# Substitutions in a minibinder against a putative haloacid dehalogenase-like phosphatase

Target sequence: MTLIIFDCDGVLVNSEEIYLAAELAFLASAGVILERDVYTDTFMGLSPPMWQARLQSIIAEKRSAPLPPNFFARLDDHSTAQLEIHLAALPGARHTIGGLTALRCVASSTPSVRLRWKLQETGLIGLFDPHIFSSDMVLNGKPAPDLFLHAAAVMGVQPGDCVVVEDSVNGVMAGKAAGMQVIGFTAGAHCAGNHGDRLAMAGADRIVCSYGDLATALNGLGAQ

Starting binder sequence: MSGLRGMSDEEMDRHLDRMLERIRRDYERTGDLEKLEIMIAIYREFVEEFARTRRERRERRAAQ

This is the structural model for those sequences.
């Protein structure tokens, strides 16, 4: 019996695109205009502290005035507000997942209440409830295997019979640490880019860039 | 970010070894130097993150 474990952000829902657009718009409102590709090349993969430090440096080059107090807190508030307005299922997610015959669940670093809200808001919750797992249910979050092992145990499936679908380095590492197969998911134009290579280097067994390709990959693993 | 907390130094070393093996196999298959450069840059990112994590652990233990 195969269990398919889906991450939420960047796999089921479009949260990454929303954050990127929100960050660019907020920077523009502060007089800092960056091209999307330049922003992505500069900031992709940076930890939050490095992201802030790099952003402060770029802002100092482009502005003579210092940043307002609470700039980064206000950016976070703006990004959260944009998420709540624009959150949607990724193209093909509902259709592909709805056609699966294997067991399935969600396992996300998003806290439980917020995770259920994301799934409700995007119309995906009926595909998964009650099999919705959050990092707030375990001691150690991704890349520790705790969340994925917890999901497998509750679902009654051995780790070796689980397939994780993930878009993040930490998630890929968590799935491999749990002894599971991992499909790295890179939506859209990122399929052939560095992010797919980053997921492969983290241990992903396969990289796919659309729900159509995901359906094919899952068939290849779940055909008994 | 806090995600490396669950990996021992030995697990990090094994992961680094698997990454090097993946780089080697990919280059043997493709001969693609541009792809090799990209994969080496990615490997460096992982090494930097693991080294940072180990340094922080040593500093915390020394402070206790």
């Amino acid at each position: 019996m195969t269990l398919i474990i889906f991450d939420c952000d960047g796999v089921l829902v479009n949260s990454e695109e929303i954050y990127l657009a929100a960050e660019l718009a907020f920077l523009a409102s502060a007089g800092v205009i960056l091209e999307r590709d330049v922003y992505t090349d500069t900031f992709m993969g940076l930890s939050p502290p490095m992201w802030q430090a790099r952003l402060q440096s770029i802002i100092a080059e482009k502005r003579s005035a210092p940043l307002p107090p609470n700039f980064f807190a206000r950016l976070d508030d703006h990004s959260t507000a944009q998420l709540e307005i624009h959150l949607a299922a990724l193209p093909g997610a509902r259709h592909t997942i709805g056609g699966l015959t294997a067991l399935r669940c969600v396992a996300s670093s998003t806290p439980s209440v917020r995770l259920r809200w994301k799934l409700q808001e995007t119309g995906l919750i009926g595909l998964f409830d009650p099999h919705i797992f959050s990092s707030d249910m375990v001691l150690n979050g991704k890349p520790a295997p705790d969340l994925f092992l917890h999901a497998a145990a509750v679902m009654g499936v051995q780790p070796g019979d689980c397939v994780v679908v993930e878009d993040s380095v930490n998630g890929v590492m968590a799935g491999k640490a749990a002894g599971m197969q991992v499909i790295g998911f890179t939506a859209g134009a990122h399929c052939a880019g560095n992010h797919g290579d980053r997921l492969a280097m983290a241990g992903a067994d396969r990289i796919v860039c659309s729900y159509g390709d995901l359906a094919t990959a899952l068939n290849g693993l779940g055909a008994q | 970010m806090s995600g490396l907390r669950g990996m021992s130094d030995e697990e990090m070393d094994r992961h680094l070894d698997r990454m090097l093996e993946r780089i080697r196999r990919d280059y043997e298959r493709t001969g693609d130097l541009e792809k090799l450069e990209i994969m080496i840059a990615i490997y460096r990112e992982f090494v930097e993150e693991f080294a940072r994590t180990r340094r922080e652990r040593r500093e915390r233990r020394a402070a206790q």

The target was a putative haloacid dehalogenase-like hydrolase (phosphatase) from Alphaproteobacteria. The site centred on a hydrophobic patch of helical target residues, V169, M173, A200, M201 and A202, bordered by the charged D197 and R198, with loops at 45–47 and 140–144 nearby. The 64-residue binder met it with an N-terminal loop and two helices.

Every structure and effect here was computed, not measured, with outcomes reflecting how a prediction model rated the interface. Each mutant was made from, and compared with, the best design so far, and substitutions were carried forward only where stated.

## 1. I38A

Binder I38, in helix 2, lightly touched target N194 and D197. Predicted affinity fell when it became alanine. A38 made no lasting target contact, suggesting that the larger side chain helped to cover the edge of the site or to support its neighbours.

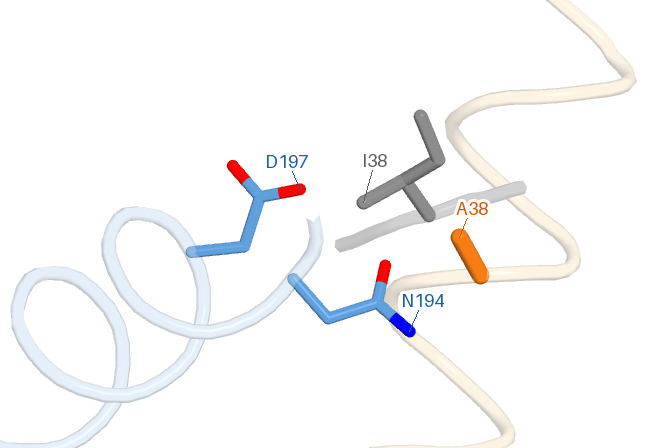
I38A near target N194 and D197, with the old side chain gray, the new one orange and target residues blue. Here and below, any dashes link polar atoms that lie close in one sampled model; the text follows the consensus of the predictions, so the two can differ.

## 2. E11H

Histidine replaced binder E11, a helix 1 residue with no persistent target contact. Computed binding was essentially unchanged. H11 also stayed clear of the target, and new contacts elsewhere, of binder L4 with target P143 and binder E45 with target M50, brought no evident benefit.

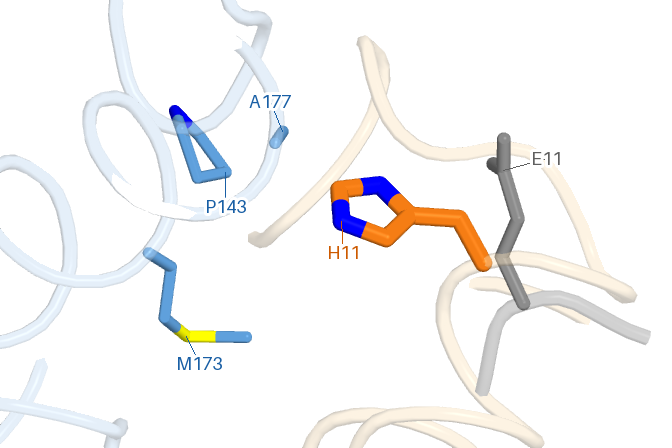
E11H with target P143, M173 and A177.

## 3. L4Y and I38A

This mutant combined tyrosine at binder loop residue L4, which rested on target M173, with alanine at I38, which grazed target N194 and D197. The modelled interaction got weaker. Neither new residue held a target contact. Because I38A had been unfavourable alone, the effect of the tyrosine remained uncertain.

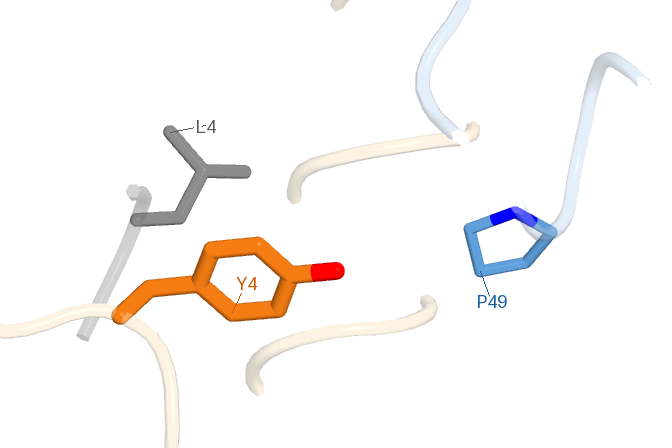
L4Y near target P49, with the old binder superimposed on the new pose.

## 4. H15V

Binder H15, in helix 1, lay against target M173 and A202 and was changed to valine. The modelled interface improved, and H15V was carried forward. V15 only brushed M173, while binder L4 gained contact with target P143. A compact nonpolar side chain may have suited this hydrophobic surface better than a polar ring.

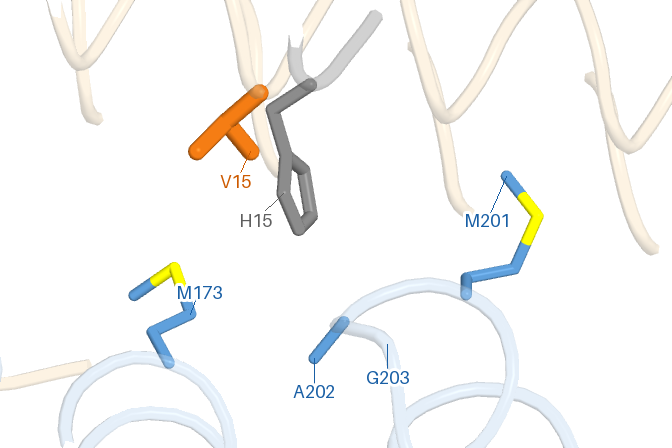
H15V with target M173, M201, A202 and G203.

## 5. I42K and E45F

In binder helix 2, I42 sat against target D197, R198 and M201, and E45 formed a salt bridge with R198. With lysine and phenylalanine in their places, predicted affinity fell sharply. The binder could not be placed reliably, so its contacts were unknown. Putting a positive charge near R198 while removing its acidic partner was a plausible cause, though the two effects were not separated.

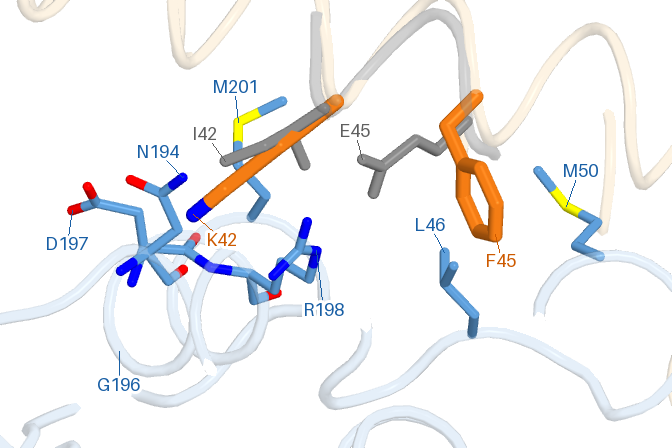
I42K and E45F superimposed on the earlier design's pose, with target M50, D197, R198 and M201.

## 6. L4G

Binder L4, now resting on target P143, was reduced to glycine. The modelled interaction stayed about as strong. G4 made only glancing contact with target N140, so the leucine side chain appeared dispensable.

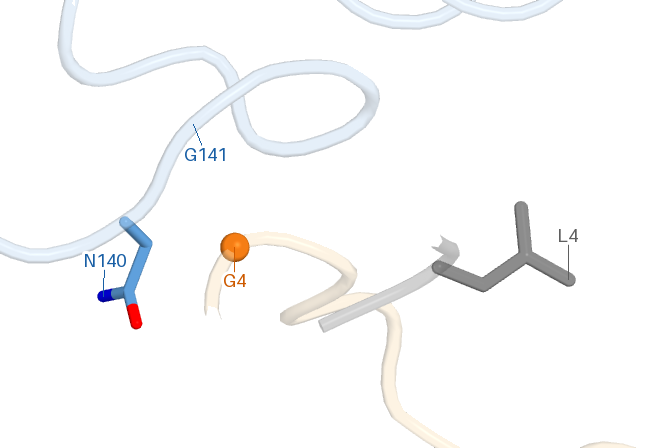
L4G near target N140 and G141, with the old binder superimposed on the new pose.

## 7. F46V

Valine replaced binder F46, whose ring extended from helix 2 onto target V169 and A202. Computed binding went down steeply, and no trustworthy arrangement of the complex emerged. Valine was probably too short to fill this part of the patch, and its lower helix propensity may have added to the cost.

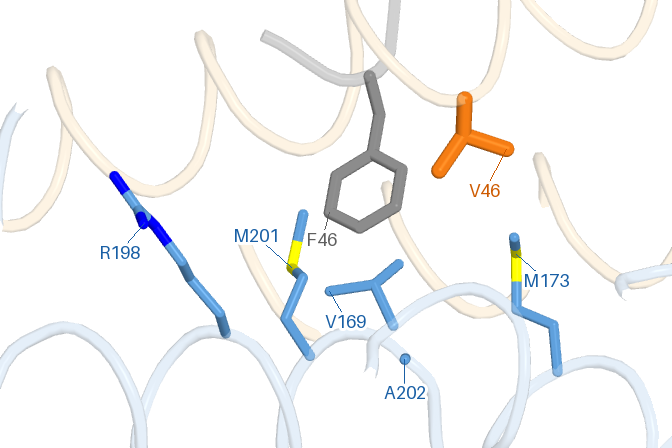
F46V with target V169, M173, R198, M201 and A202.

## 8. R22L and E48Q

Binder R22, in helix 1, hydrogen-bonded to the backbone of target A200 and lay along A200 and M201; E48, in helix 2, skimmed target M50. The mutant with leucine and glutamine at these positions was expected to be a weaker binder. L22 kept only the M201 contact, and Q48 had none. Binder L4 also left target P143, and binder E49 lost its hydrogen bond to target S47. Leucine's inability to bond to the target backbone may have contributed, but it was not tested alone.

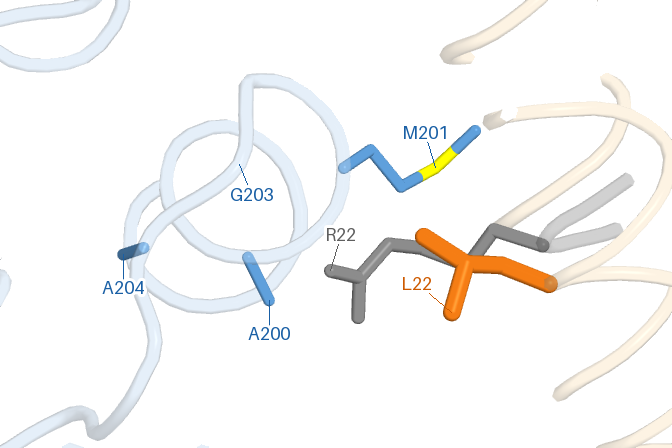
R22L with target A200, M201, G203 and A204.

## 9. K35D and E45D

Aspartate replaced both K35 and E45 of binder helix 2, which formed salt bridges with target D197 and R198, respectively. The modelled interface deteriorated greatly. D35 lost contact with the target, although D45 paired with target R54 and R198, and binder M39 reached D197. Like charges at binder position 35 and target D197 could explain the result, but the shorter acid at 45 may also have mattered.

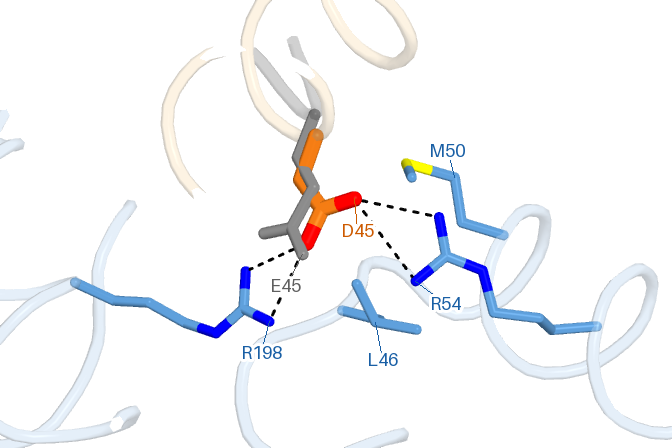
E45D with target L46, M50, R54 and R198.

## 10. E45A and E49V

Binder E45, the partner of target R198, became alanine, and E49, hydrogen-bonded to target S47, became valine. A large fall in predicted affinity followed, and the binder's position became uncertain. Neither new side chain could make those polar interactions, suggesting that one or both glutamates helped to orient helix 2.

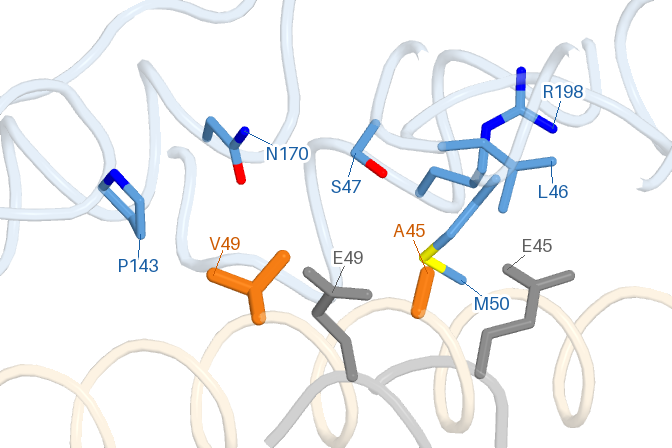
E45A and E49V with target L46, S47, M50 and R198.

## 11. E49T and F50E

Threonine replaced binder E49, which bonded to target S47, and glutamate replaced binder F50, which lightly met target M173. Computed binding went down. T49 settled against target P49 and M50, E50 found no steady partner, and binder L4 and M7 lost their respective contacts with target P143 and M173. Either the missing hydrogen bond or a charge beside the hydrophobic patch could have been responsible.

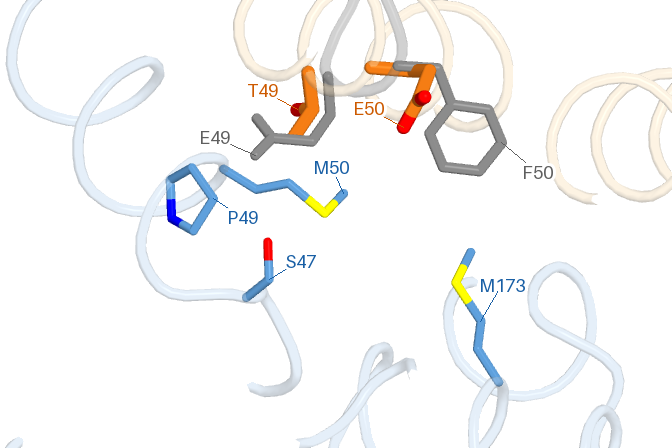
E49T and F50E with target S47, P49, M50 and M173.

## 12. V15I

Binder V15, in marginal contact with target M173, was enlarged to isoleucine. Predicted affinity held about level, and valine was retained. I15 touched M173 just as lightly, consistent with either branched nonpolar residue fitting here.

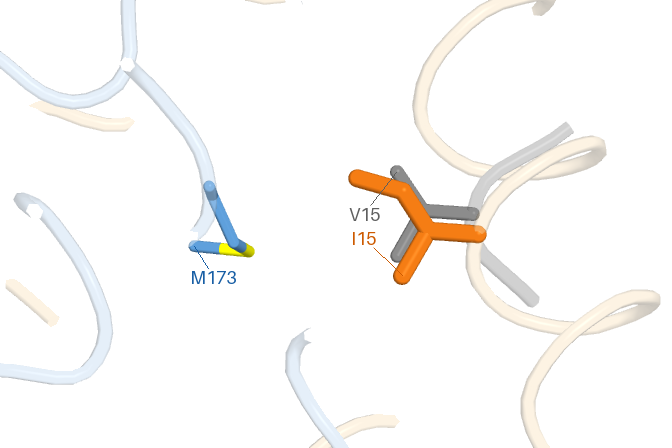
V15I with target M173.

## 13. L4I and M7F

In the binder loop, L4 contacted target P143, and M7 contacted P143 and M173. Changing them to isoleucine and phenylalanine made the modelled interaction weaker. Both new residues met P143 and M173, F7 also reached target A177, and binder F50 closed onto M173. The added packing did not explain the outcome, though the loss of the hydrogen bond between binder E49 and target S47 may have offset it.

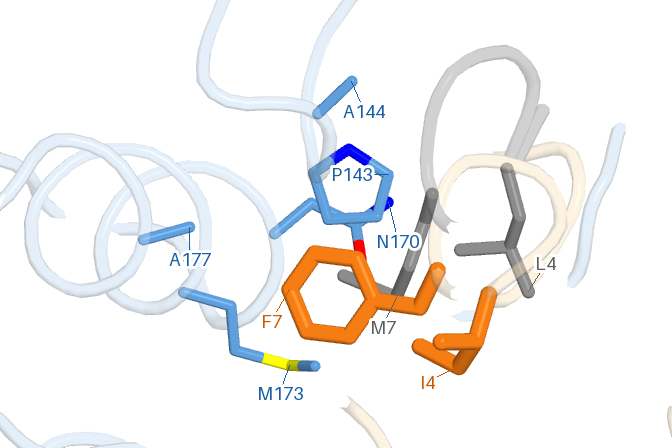
M7F and L4I with target P143, M173 and A177.

## 14. R5E and G6N

Binder loop residue R5, which had no regular target contact, became glutamate, and G6, which grazed target N140 and A144, became asparagine. Predicted affinity rose, and both substitutions were kept. N6 lay against N140 and hydrogen-bonded to the backbone of target G141. Binder E11 and V15 gained packing with target A177 and M173, respectively, while binder L4 left target P143 and binder E49 lost its bond to target S47. The new hydrogen bond may have secured the loop, but the charge reversal could also have contributed.

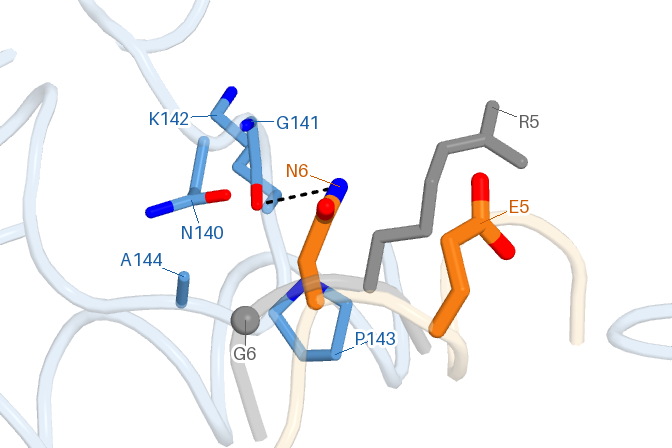
G6N and R5E with target N140, G141, K142, P143 and A144.

## 15. G3E and V15M

Glutamate replaced binder G3, which skimmed target K142 and P143, and methionine replaced V15, which rested on target M173. The modelled interface deteriorated. E3 contacted and hydrogen-bonded to target N170, and M15 stayed on M173. However, backbone hydrogen bonds from binder M1 to target G45 and from binder S2 to N170 disappeared, as did the contact of binder E11 with target A177. Extra bulk at either position may have displaced the N-terminus.

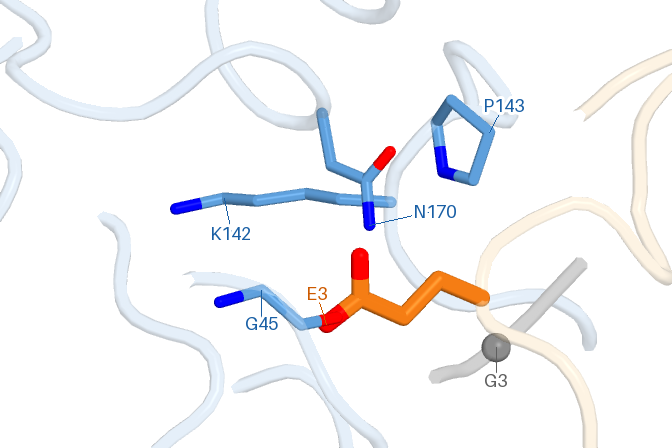
G3E with target G45, K142, P143 and N170.

## 16. Y43N

Binder Y43, in helix 2, made only slight contact with target M201 and was changed to asparagine. The mutant was expected to be a much weaker binder, and its placement was unreliable. So small a contact did not account for this; the ring may instead have supported the packing of the binder's own helices.

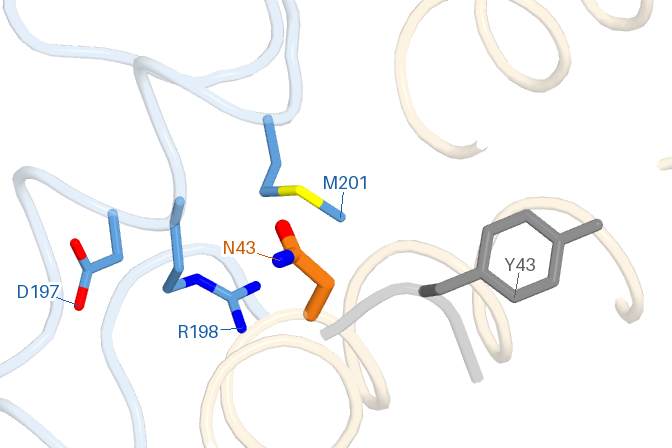
Y43N superimposed on the earlier design's pose, with target D197, R198 and M201.

## 17. R22Y and F46T

Binder R22, which lay along target A200 and M201 and now bonded to the backbones of A200 and A204, became tyrosine. Binder F46, seated on target V169 and A202, became threonine. The modelled interaction got far weaker. Y22 kept the packing without the hydrogen bonds, and T46 had no stable contact. Binder M1 and E11 also disengaged from target G45 and A177. The result echoed F46V, suggesting a need for bulk at 46, although R22Y may have shared in the loss.

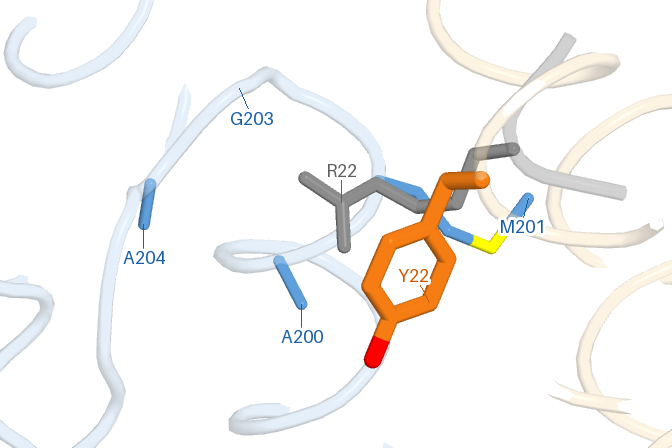
R22Y with target A200, M201, G203 and A204.

## 18. E11H and M39L

Histidine replaced binder E11, now against target A177, and leucine replaced M39, which contacted target M201 from helix 2. Computed binding went up, and both were kept. H11 lightly touched target P143, M173 and A177, while L39 remained on M201. The less flexible leucine may have fitted more snugly. E11H alone had been neutral, but in a design with different residues nearby, so neither substitution could be credited separately.

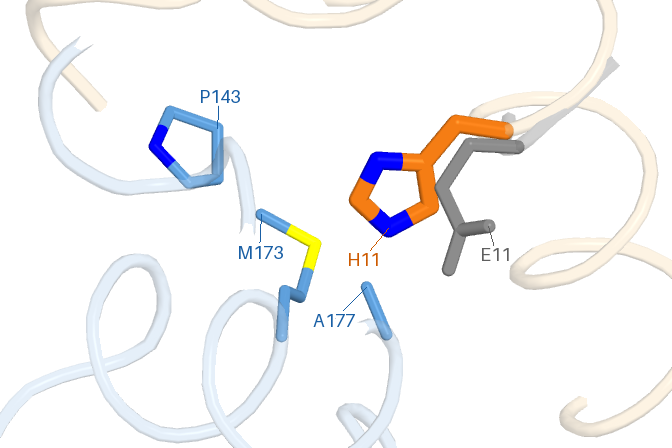
E11H with target P143, M173 and A177.

## The final design and what the predictions favour

The best design overall was mutant 18, which carried R5E, G6N, E11H, H15V and M39L. Its predicted affinity was far above that of the starting design, and its interface was modelled with confidence.

Final binder sequence: MSGLENMSDEHMDRVLDRMLERIRRDYERTGDLEKLEILIAIYREFVEEFARTRRERRERRAAQ

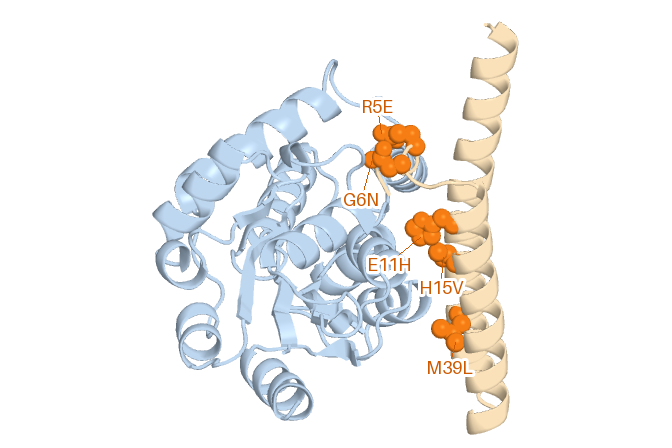
The final complex, with the target pale blue, the binder pale orange and side chains that differ from the start as orange spheres.

The predictions favoured nonpolar cover for the target's hydrophobic patch. The clearest requirement was a large side chain, here phenylalanine, at binder position 46 over target V169 and A202. Binder M19, I23, L39 and I42 surrounded target M201, while binder M7 and V15 covered target M173, with valine or isoleucine preferred to histidine at 15. Binder I38 and especially Y43 mattered despite little direct contact.

Around this core, the favoured designs held a positive K35 opposite target D197, a negative E45 opposite target R198, and hydrogen-bond donors R22 and N6 against the target backbone at A200, A204 and G141. The evidence for these polar positions came only from paired substitutions.

The predictions argued against shrinking binder positions 38, 43 or 46 and, less directly, against charge at 42 or 50, breaking the salt bridges, or adding bulk at 3, 7 or 15 beyond a branched aliphatic residue at the last of these. Additional contacts alone did not ensure a stronger modelled interaction.